The target is the cell division protein SepF.

Target sequence: MAMKDIMGKFKSGDEYVEIDMEEEKGDKRLLVEVERLDNYADSDRLQRKVREGSILLVKIKELKAKDMEELKRAVEKLRKTCLAINGDIAGMGEDWLIMTPPSAKVHREEQSN

Starting binder sequence: SSELEDFAWQAEQLGLDPEERAEPILLYLPILMRRIRRESDPEEAEREIERIKRQAIKILKELGADDVAEEVKKLQ

The two are predicted to dock like this:
């Protein structure tokens, strides 16, 4: 389920991560990092990294199983951060989140061919 | 590329077991492929993508994730 959903989102073009086409300095790269959200306090590190320009692939499985209310609070905080910086946050399958900085957006609407 | 190896290493350092490490690799590849296509002319981009897909398949098989490795072959 999760792997097929992830593949469809990135392959179909309806839901894909679009990386900002303008890089102002040649050595600046959009980093993609894997992370965990195991408790609310982890959200502080995730906020910092997305503000610094990283795409984050965040495993939420353990926190979701342990404490759905804590997960909701953490995601709400992360969502506010992502929206404030003109980034995005979306679920990826059942056990992951993707958080994007402004230079990389998740498109969920009509694609452009 | 060393970027894909670094990504896989980060997942290991987070304590993800081998099957859990395969999933973020599959999530990461489309992002990396889009970046390569943006940064290179089409012919060079496709050669680089094929090289990175082969590298990802190798890593995934070492993780025991042959089913994910087959999905990588289908990525466009």
């Amino acid at each position: 389920m999760a792997m097929k959903d992830i593949m469809g989102k990135f392959k179909s073009g309806d839901e894909y991560v679009e990386i900002d086409m303008e890089e102002e300095k040649g050595d600046k790269r959009l980093l993609v990092e894997v992370e965990r959200l195991d408790n609310y306090a982890d959200s502080d590190r995730l906020q910092r990294k997305v503000r610094e320009g990283s795409i984050l692939l965040v495993k939420i499985k353990e926190l979701k199983a342990k404490d759905m209310e804590e997960l909701k609070r953490a995601v709400e905080k992360l969502r506010k951060t992502c929206l404030a910086i003109n980034g995005d946050i979306a679920g990826m399958g059942e056990d992951w989140l993707i958080m994007t900085p402004p230079s990389a957006k998740v498109h969920r609407e009509e694609q452009s061919n | 590329s060393s970027e894909l190896e670094d990504f896989a290493w980060q997942a290991e350092q987070l304590g993800l077991d081998p099957e859990e490490r395969a999933e973020p690799i599959l999530l990461y590849l489309p992002i990396l492929m889009r970046r390569i296509r943006r940064e290179s002319d089409p012919e060079e981009a496709e050669r680089e993508i094929e090289r990175i897909k082969r590298q990802a398949i190798k890593i995934l098989k070492e993780l025991g994730a042959d089913d994910v490795a087959e999905e990588v072959k289908k990525l466009q």

Every structure and outcome here comes from a computer prediction, and no binding has been measured in the lab.

Trial 1 makes two edits in the binder's second helix, P24A and P30R. The predicted effect is strongly positive, and this design becomes the current lead. P24 lay against the target's V34 and W96, while alanine keeps only W96. Position 30 makes no lasting contact as either residue, so the edited contacts don't explain the gain. Proline lacks the backbone NH that a helix uses for hydrogen bonding, and removing both prolines may steady the helix.

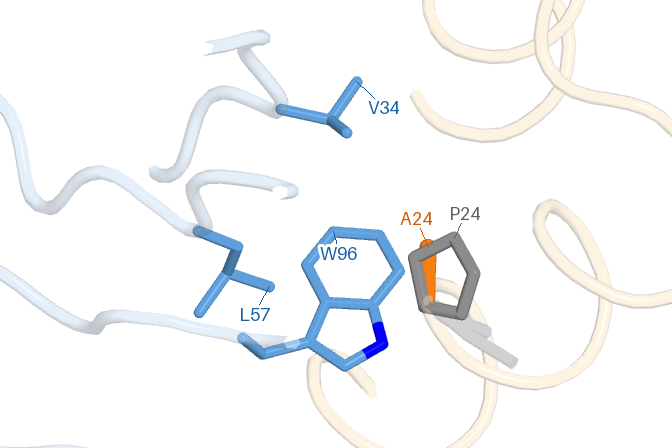
P24A beside the target's V34, L57 and W96, with the old side chain in gray, the new one in orange and target residues in blue. The close-ups each come from a single predicted structure, whose polar contacts are dashed; the description keeps to bonds found in a majority of the models.

Trial 2 tries R30K and R38I on the same helix. The variant is expected to be a weaker binder, so neither edit is kept. K30 reaches the target's Y16. However, R38 had hydrogen bonded to the backbone of the target's M21 and E22, and isoleucine, with no polar group to offer, merely rests on M21. Those lost bonds may outweigh the new contact.

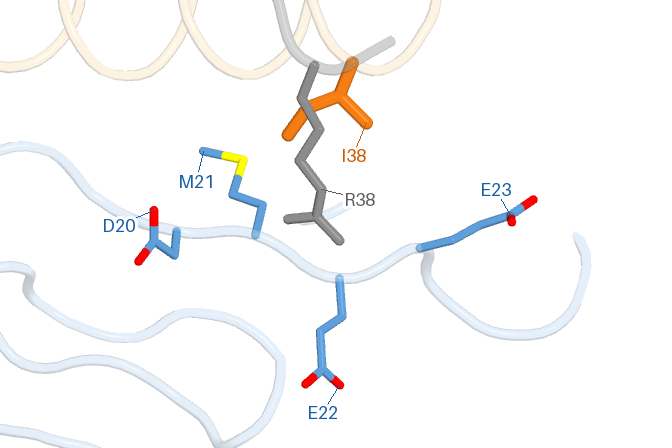
R38I with the target's D20, M21, E22 and E23.

Trial 3 pairs G15D, in the loop after the first helix, with I31M in the second helix. The predicted effect is large and negative. Aspartate only grazes the target's R36, as glycine did, and forms no salt bridge. Methionine keeps the target's I19 and L57 but trades V32 for M21, and the binder's R35 loses its hydrogen bond to the backbone of the target's L30. Either a stiffer loop or a longer side chain at 31 could be responsible.

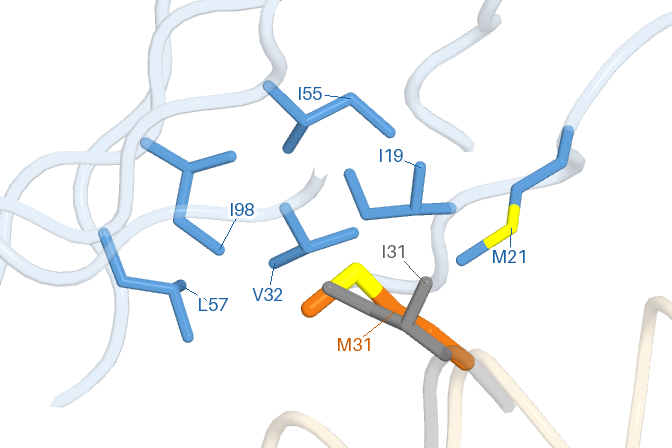
I31M among the target's I19, M21, V32, I55, L57 and I98.

Trial 4 combines F7Y in the first helix with R38K, giving what is expected to be a much weaker binder. Tyrosine keeps phenylalanine's contacts with the target's V34 and L57 and adds V32, but it brings a hydroxyl to a greasy patch. K38 forms a salt bridge with the target's D20 in place of arginine's backbone hydrogen bonds. Both edits look conservative, yet each changes the polar chemistry at its site.

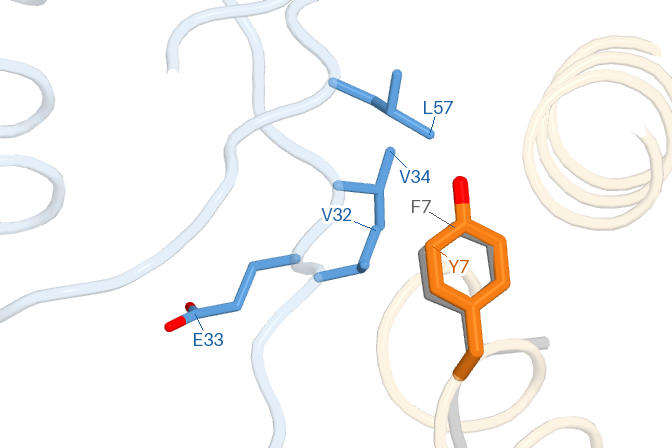
F7Y next to the target's V32, E33, V34 and L57.

In trial 5 the edits are E20P and R38F. The predicted effect is strongly negative, and the model can no longer place the binder with confidence. In the lead, E20 forms a salt bridge with the target's K59 and R38 bonds to the target's backbone. Neither new side chain can do those jobs, which may explain the result, though there are no reliable new contacts to inspect.

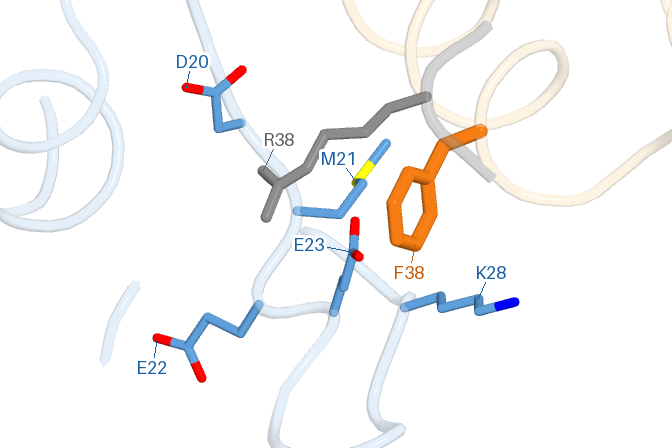
R38F with the target's D20, M21, E22, E23 and K28.

Trial 6 changes the first helix with Q10R and L14F. This is expected to be a far weaker binder. Q10 only skimmed the target's strand, whereas arginine hydrogen bonds to the backbone of V32. F14 covers the target's V34, E35 and R36 as leucine did, and adds a backbone hydrogen bond to R36. These contacts look like gains and don't account for the drop, although the binder's R35 does lose its bond to the target's L30.

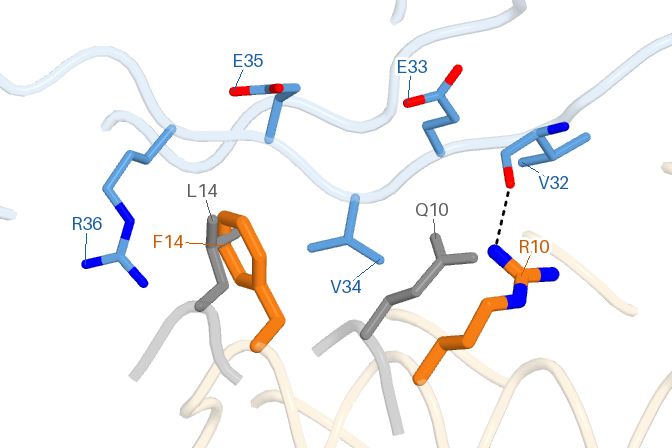
L14F and Q10R along the target's strand from V32 to R36.

Trial 7 introduces E20G and L27R, both in the second helix, with a large negative predicted effect. Glycine gives up the salt bridge to the target's K59. L27 sat against the target's M92 and W96, a nonpolar surface poorly suited to a charge, and arginine finds no stable contact. With both holds gone, the binder shifts its position on the target.

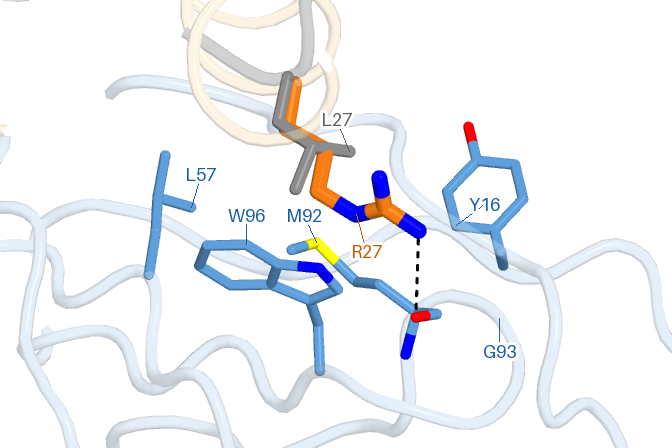
L27R near the target's Y16, L57, M92, G93 and W96.

Trial 8 puts F7L together with Q10R. The predicted effect is negative. Where the F7 ring pressed against the target's V34 and L57, the smaller leucine only brushes the patch. R10 now sits near the target's K49, another positive charge. Looser packing and charge repulsion are both plausible costs.

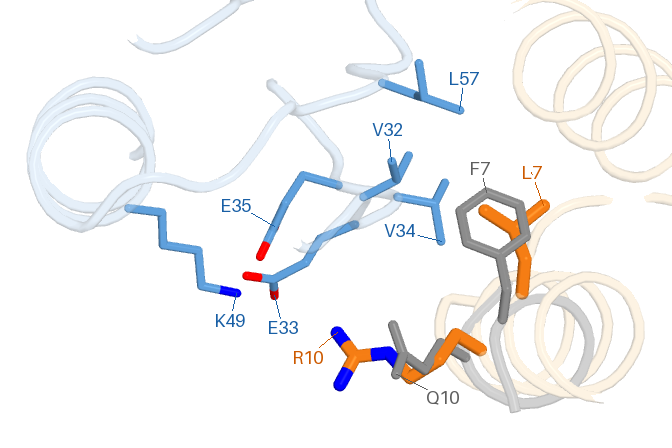
F7L and Q10R with the target's V32, E33, V34, E35, K49 and L57.

Trial 9 makes L14I and L32Q. The result is expected to be a stronger binder, and it takes over as the current lead. I14 meets the same target residues as leucine, V34, E35 and R36, while Q32 lightly touches the target's R29 and V32 from a position that had no regular contact. More changes elsewhere: the binder's F7 gains the target's E33, L27 gains L57, and I31 gains I98. The binder's E23 also no longer sits close to the target's like-charged D95. The pair may seat the helices more snugly, but the credit can't be divided.

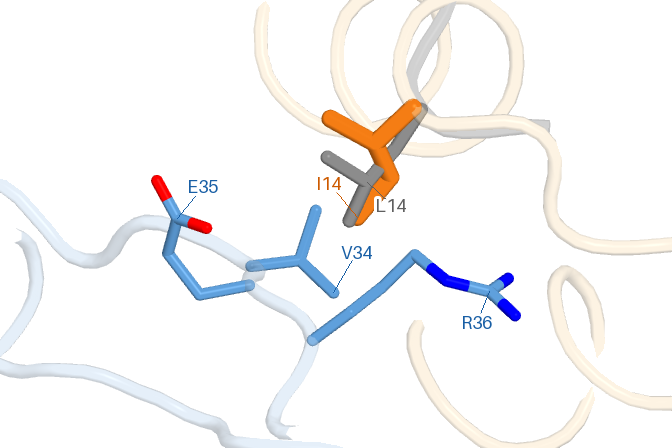
L14I against the target's V34, E35 and R36.

Trial 10 tests A24H and R38N. The predicted effect is sharply negative, and no trustworthy binding position emerges. A24 tucks against the target's W96, where a histidine ring may not fit. Asparagine is probably too short to reproduce R38's hydrogen bond to the backbone of the target's M21.

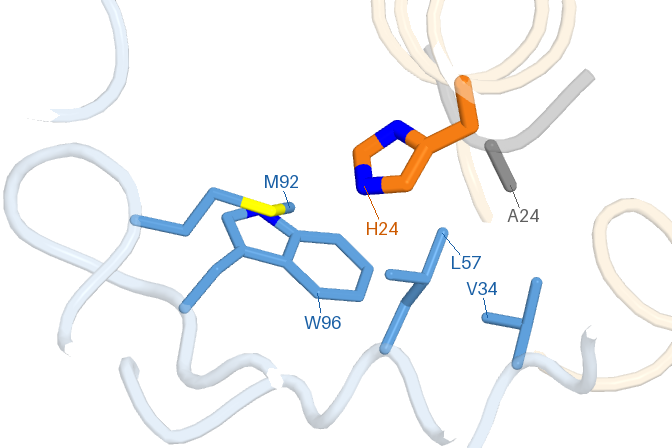
A24H with the target's V34, L57, M92 and W96.

Trial 11 combines E3P, near the start of the first helix, with I31Q. The variant is expected to be a much weaker binder. Proline removes E3's salt bridge to the target's R29. I31 was nestled among the target's I19, M21, V32, L57 and I98, while glutamine makes only glancing contacts, and the binder's L27 also loses the target's L57. A polar amide seems a poor match for this hydrophobic surface.

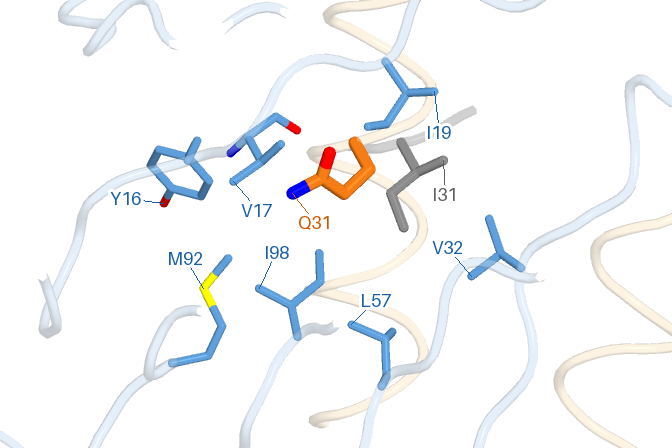
I31Q amid the target's Y16, V17, I19, V32, L57, M92 and I98.

Trial 12 brings Q10L and I14K, and the predicted effect is heavily negative. The model is unsure where this binder sits. Q10 had only a faint hold on the target, but I14 lay across V34, E35 and R36. A lysine there replaces a compact hydrophobic group with a positive charge near the target's R36, which could be the problem.

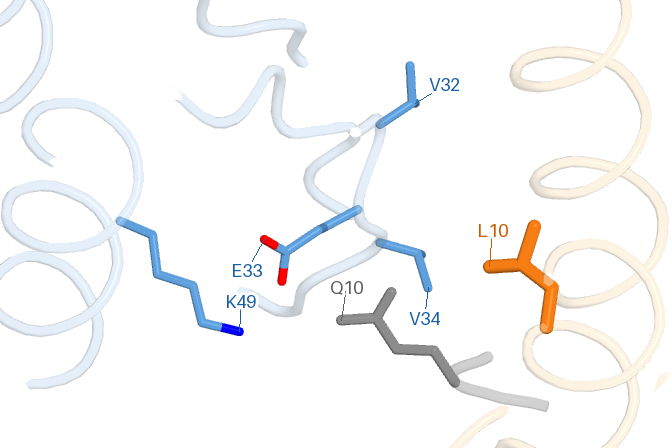
Q10L, laid onto the lead's pose, with the target's V32, E33, V34 and K49.

Trial 13 makes A11V and I14L in the first helix. A far weaker binder is expected. Valine presses on the target's V34, which alanine hardly reached, and L14 keeps isoleucine's partners while adding a backbone hydrogen bond to R36. Meanwhile the binder's F7 loses the target's E33, L27 loses L57, and L16 moves from R36 to W96. Leucine served at 14 in an earlier lead, so the added bulk at 11 may contribute, on top of undoing L14I.

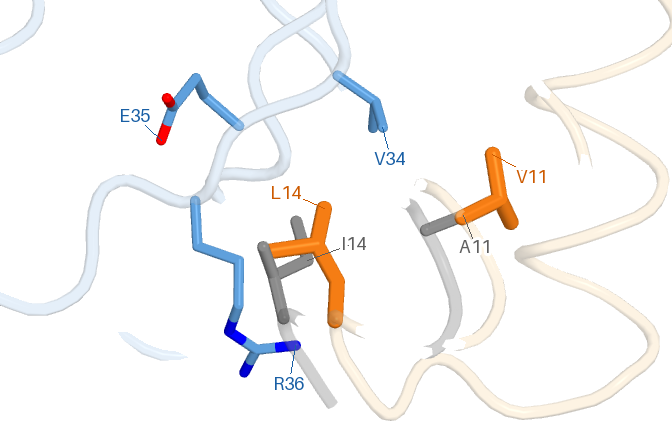
I14L and A11V beside the target's V34, E35 and R36.

Trial 14 tries I14M and R35K. The predicted effect is large and negative. Methionine makes a backbone hydrogen bond to the target's R36 but lets go of V34, and the binder's L16 loses R36. The binder's R35 had lain against the target's M21 and L30 and bonded to the L30 backbone, whereas lysine only skims L30. Thinner packing at both sites is a likely cause.

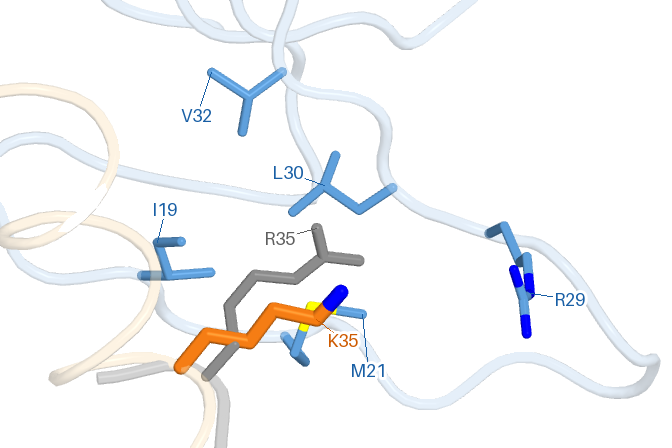
R35K with the target's I19, M21, R29, L30 and V32.

In trial 15, I14H comes with L16N in the neighboring loop. This design is expected to be a much weaker binder, and its placement is uncertain. In the lead, I14 covers the target's V34 to R36, and L16 leans on R36 and K59. Arginine and lysine have long carbon stems that hydrophobic residues can rest on, and two more polar side chains may forfeit that packing.

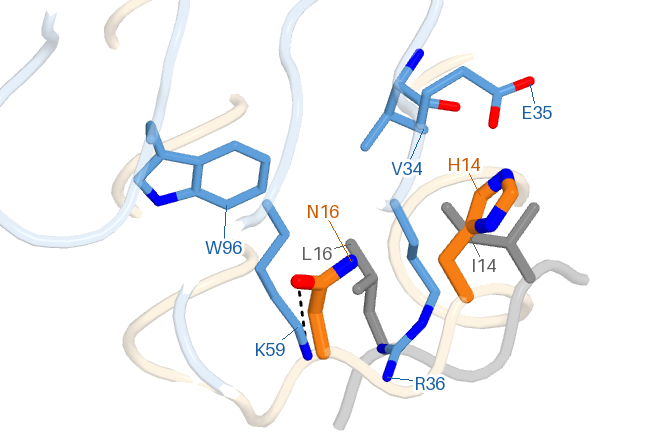
I14H and L16N near the target's V34, E35, R36, K59 and W96.

Trial 16 pairs E3P with R34A. The predicted effect is about neutral, and the current lead stays. Proline again removes the salt bridge to the target's R29. R34 had salt bridges to the target's E18 and D20 and a hydrogen bond to the I19 backbone, all of which alanine gives up. These links appear dispensable, perhaps because water competes well for exposed charges. The tolerance of E3P here also points to I31Q as the main cost in trial 11.

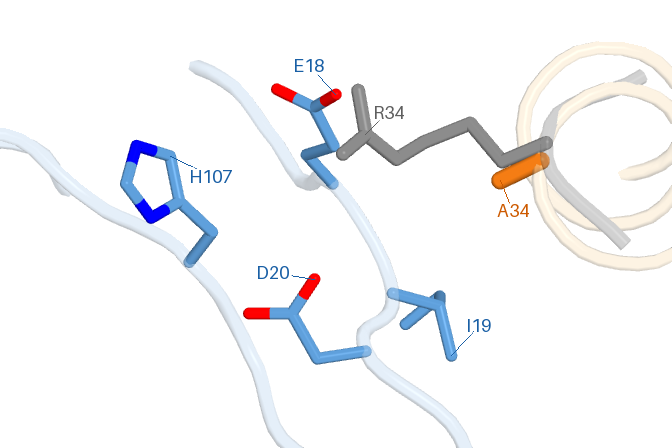
R34A with the target's E18, I19, D20 and H107.

Trial 17 makes Q10L and R34S, with a strongly negative predicted effect. Leucine settles against the target's E33 and V34, closer than glutamine came. Serine keeps the hydrogen bond to the target's I19 backbone but drops the salt bridges. Since alanine lost those too with no clear net cost, they are an unlikely explanation. Q10L or serine's poor helix-forming tendency may be to blame, but the contacts don't settle it.

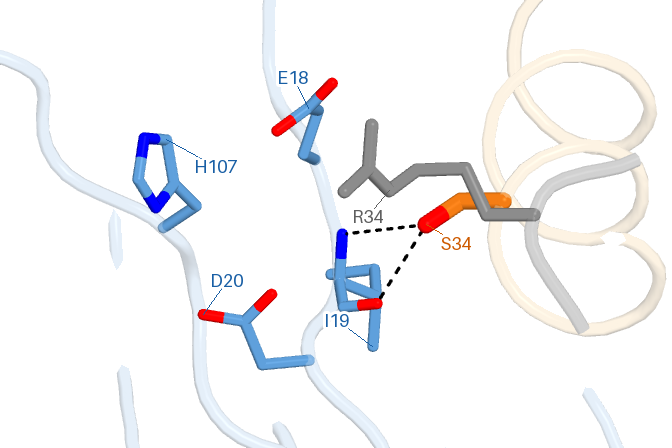
R34S beside the target's E18, I19, D20 and H107.

Trial 18 edits the second helix with I31V and R35L. The predicted effect is positive, making this the current lead. Valine exchanges isoleucine's broad set of contacts for the target's I55. L35 keeps the target's L30 and also reaches I55, giving up the M21 contact and the backbone hydrogen bond but removing a positive charge from beside the target's R29. The binder's L27 loses the target's L57, and R38 loses its bond to M21. A shared hydrophobic fit around I55, with less repulsion, may outweigh these losses.

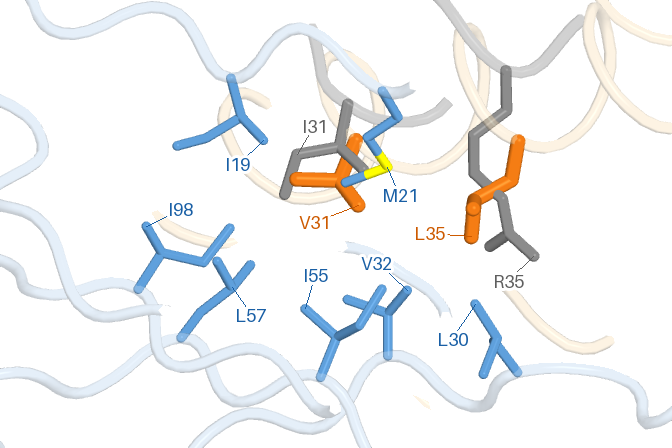
I31V and R35L among the target's I19, M21, L30, V32, I55, L57 and I98.

Trial 19 introduces I14W and L35Y, and the variant is expected to be a far weaker binder. Tryptophan keeps the target's V34, E35 and R36 and gains hydrogen bonds involving the backbone at V34 and R36. Tyrosine holds the target's L30 but loses I55, and the binder's E3 loses its salt bridge to R29. The large rings may fit less well than the branched side chains they replace, despite the added bonds.

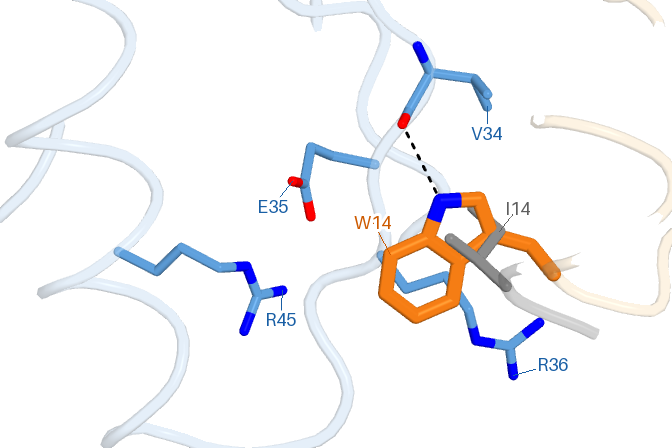
I14W with the target's V34, E35, R36 and R45.

The best design overall is the one from trial 18, which carries L14I, P24A, P30R, I31V, L32Q and R35L. Its interface is modelled with confidence, and it is expected to be a much stronger binder than the starting design.

Final binder sequence: SSELEDFAWQAEQIGLDPEERAEAILLYLRVQMRLIRRESDPEEAEREIERIKRQAIKILKELGADDVAEEVKKLQ

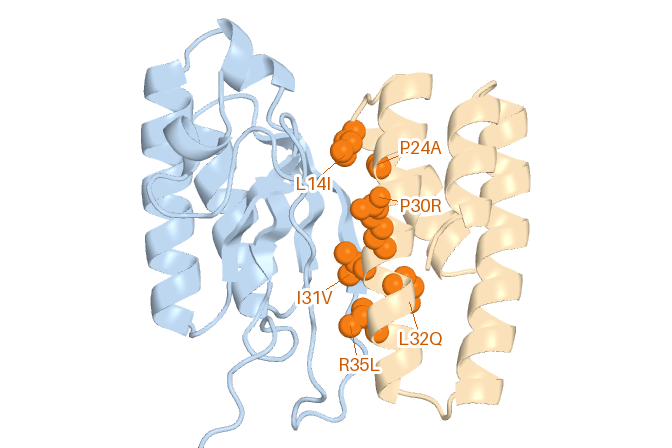
The final complex, with the target in pale blue, the binder in pale orange and the side chains that differ from the start as orange spheres.

The predictions favor a binder that covers SepF's strands with well-fitted hydrophobic side chains, although paired edits make each single preference an inference. On the first helix, they favor phenylalanine at 7 against the target's V32, E33, V34 and L57, and isoleucine at 14 across V34 to R36, followed by the loop's L16 on R36 and K59. On the second helix, they favor a small residue at 24 and leucine at 27 by the target's W96 and M92, Y28 on V32, and compact branched residues at 31 and 35 around I55 and L30.

Among the binder's polar residues, E20 is worth keeping for its salt bridge to the target's K59, and E23 hydrogen bonds to W96. The salt bridges from binder positions 3 and 34 seem optional. Every variant that replaced the binder's Q10 or R38 fared worse, so both are best left alone, even though neither is a firm contact in the final model.

The predictions argue against prolines within the second helix, polar or charged side chains at 14, 16, 27 and 31, and bulky rings at 14, 24 and 35. They also give little reason to chase hydrogen bonds at the expense of fit, since the variants that gained a backbone bond to the target's R36 were all predicted to bind more weakly.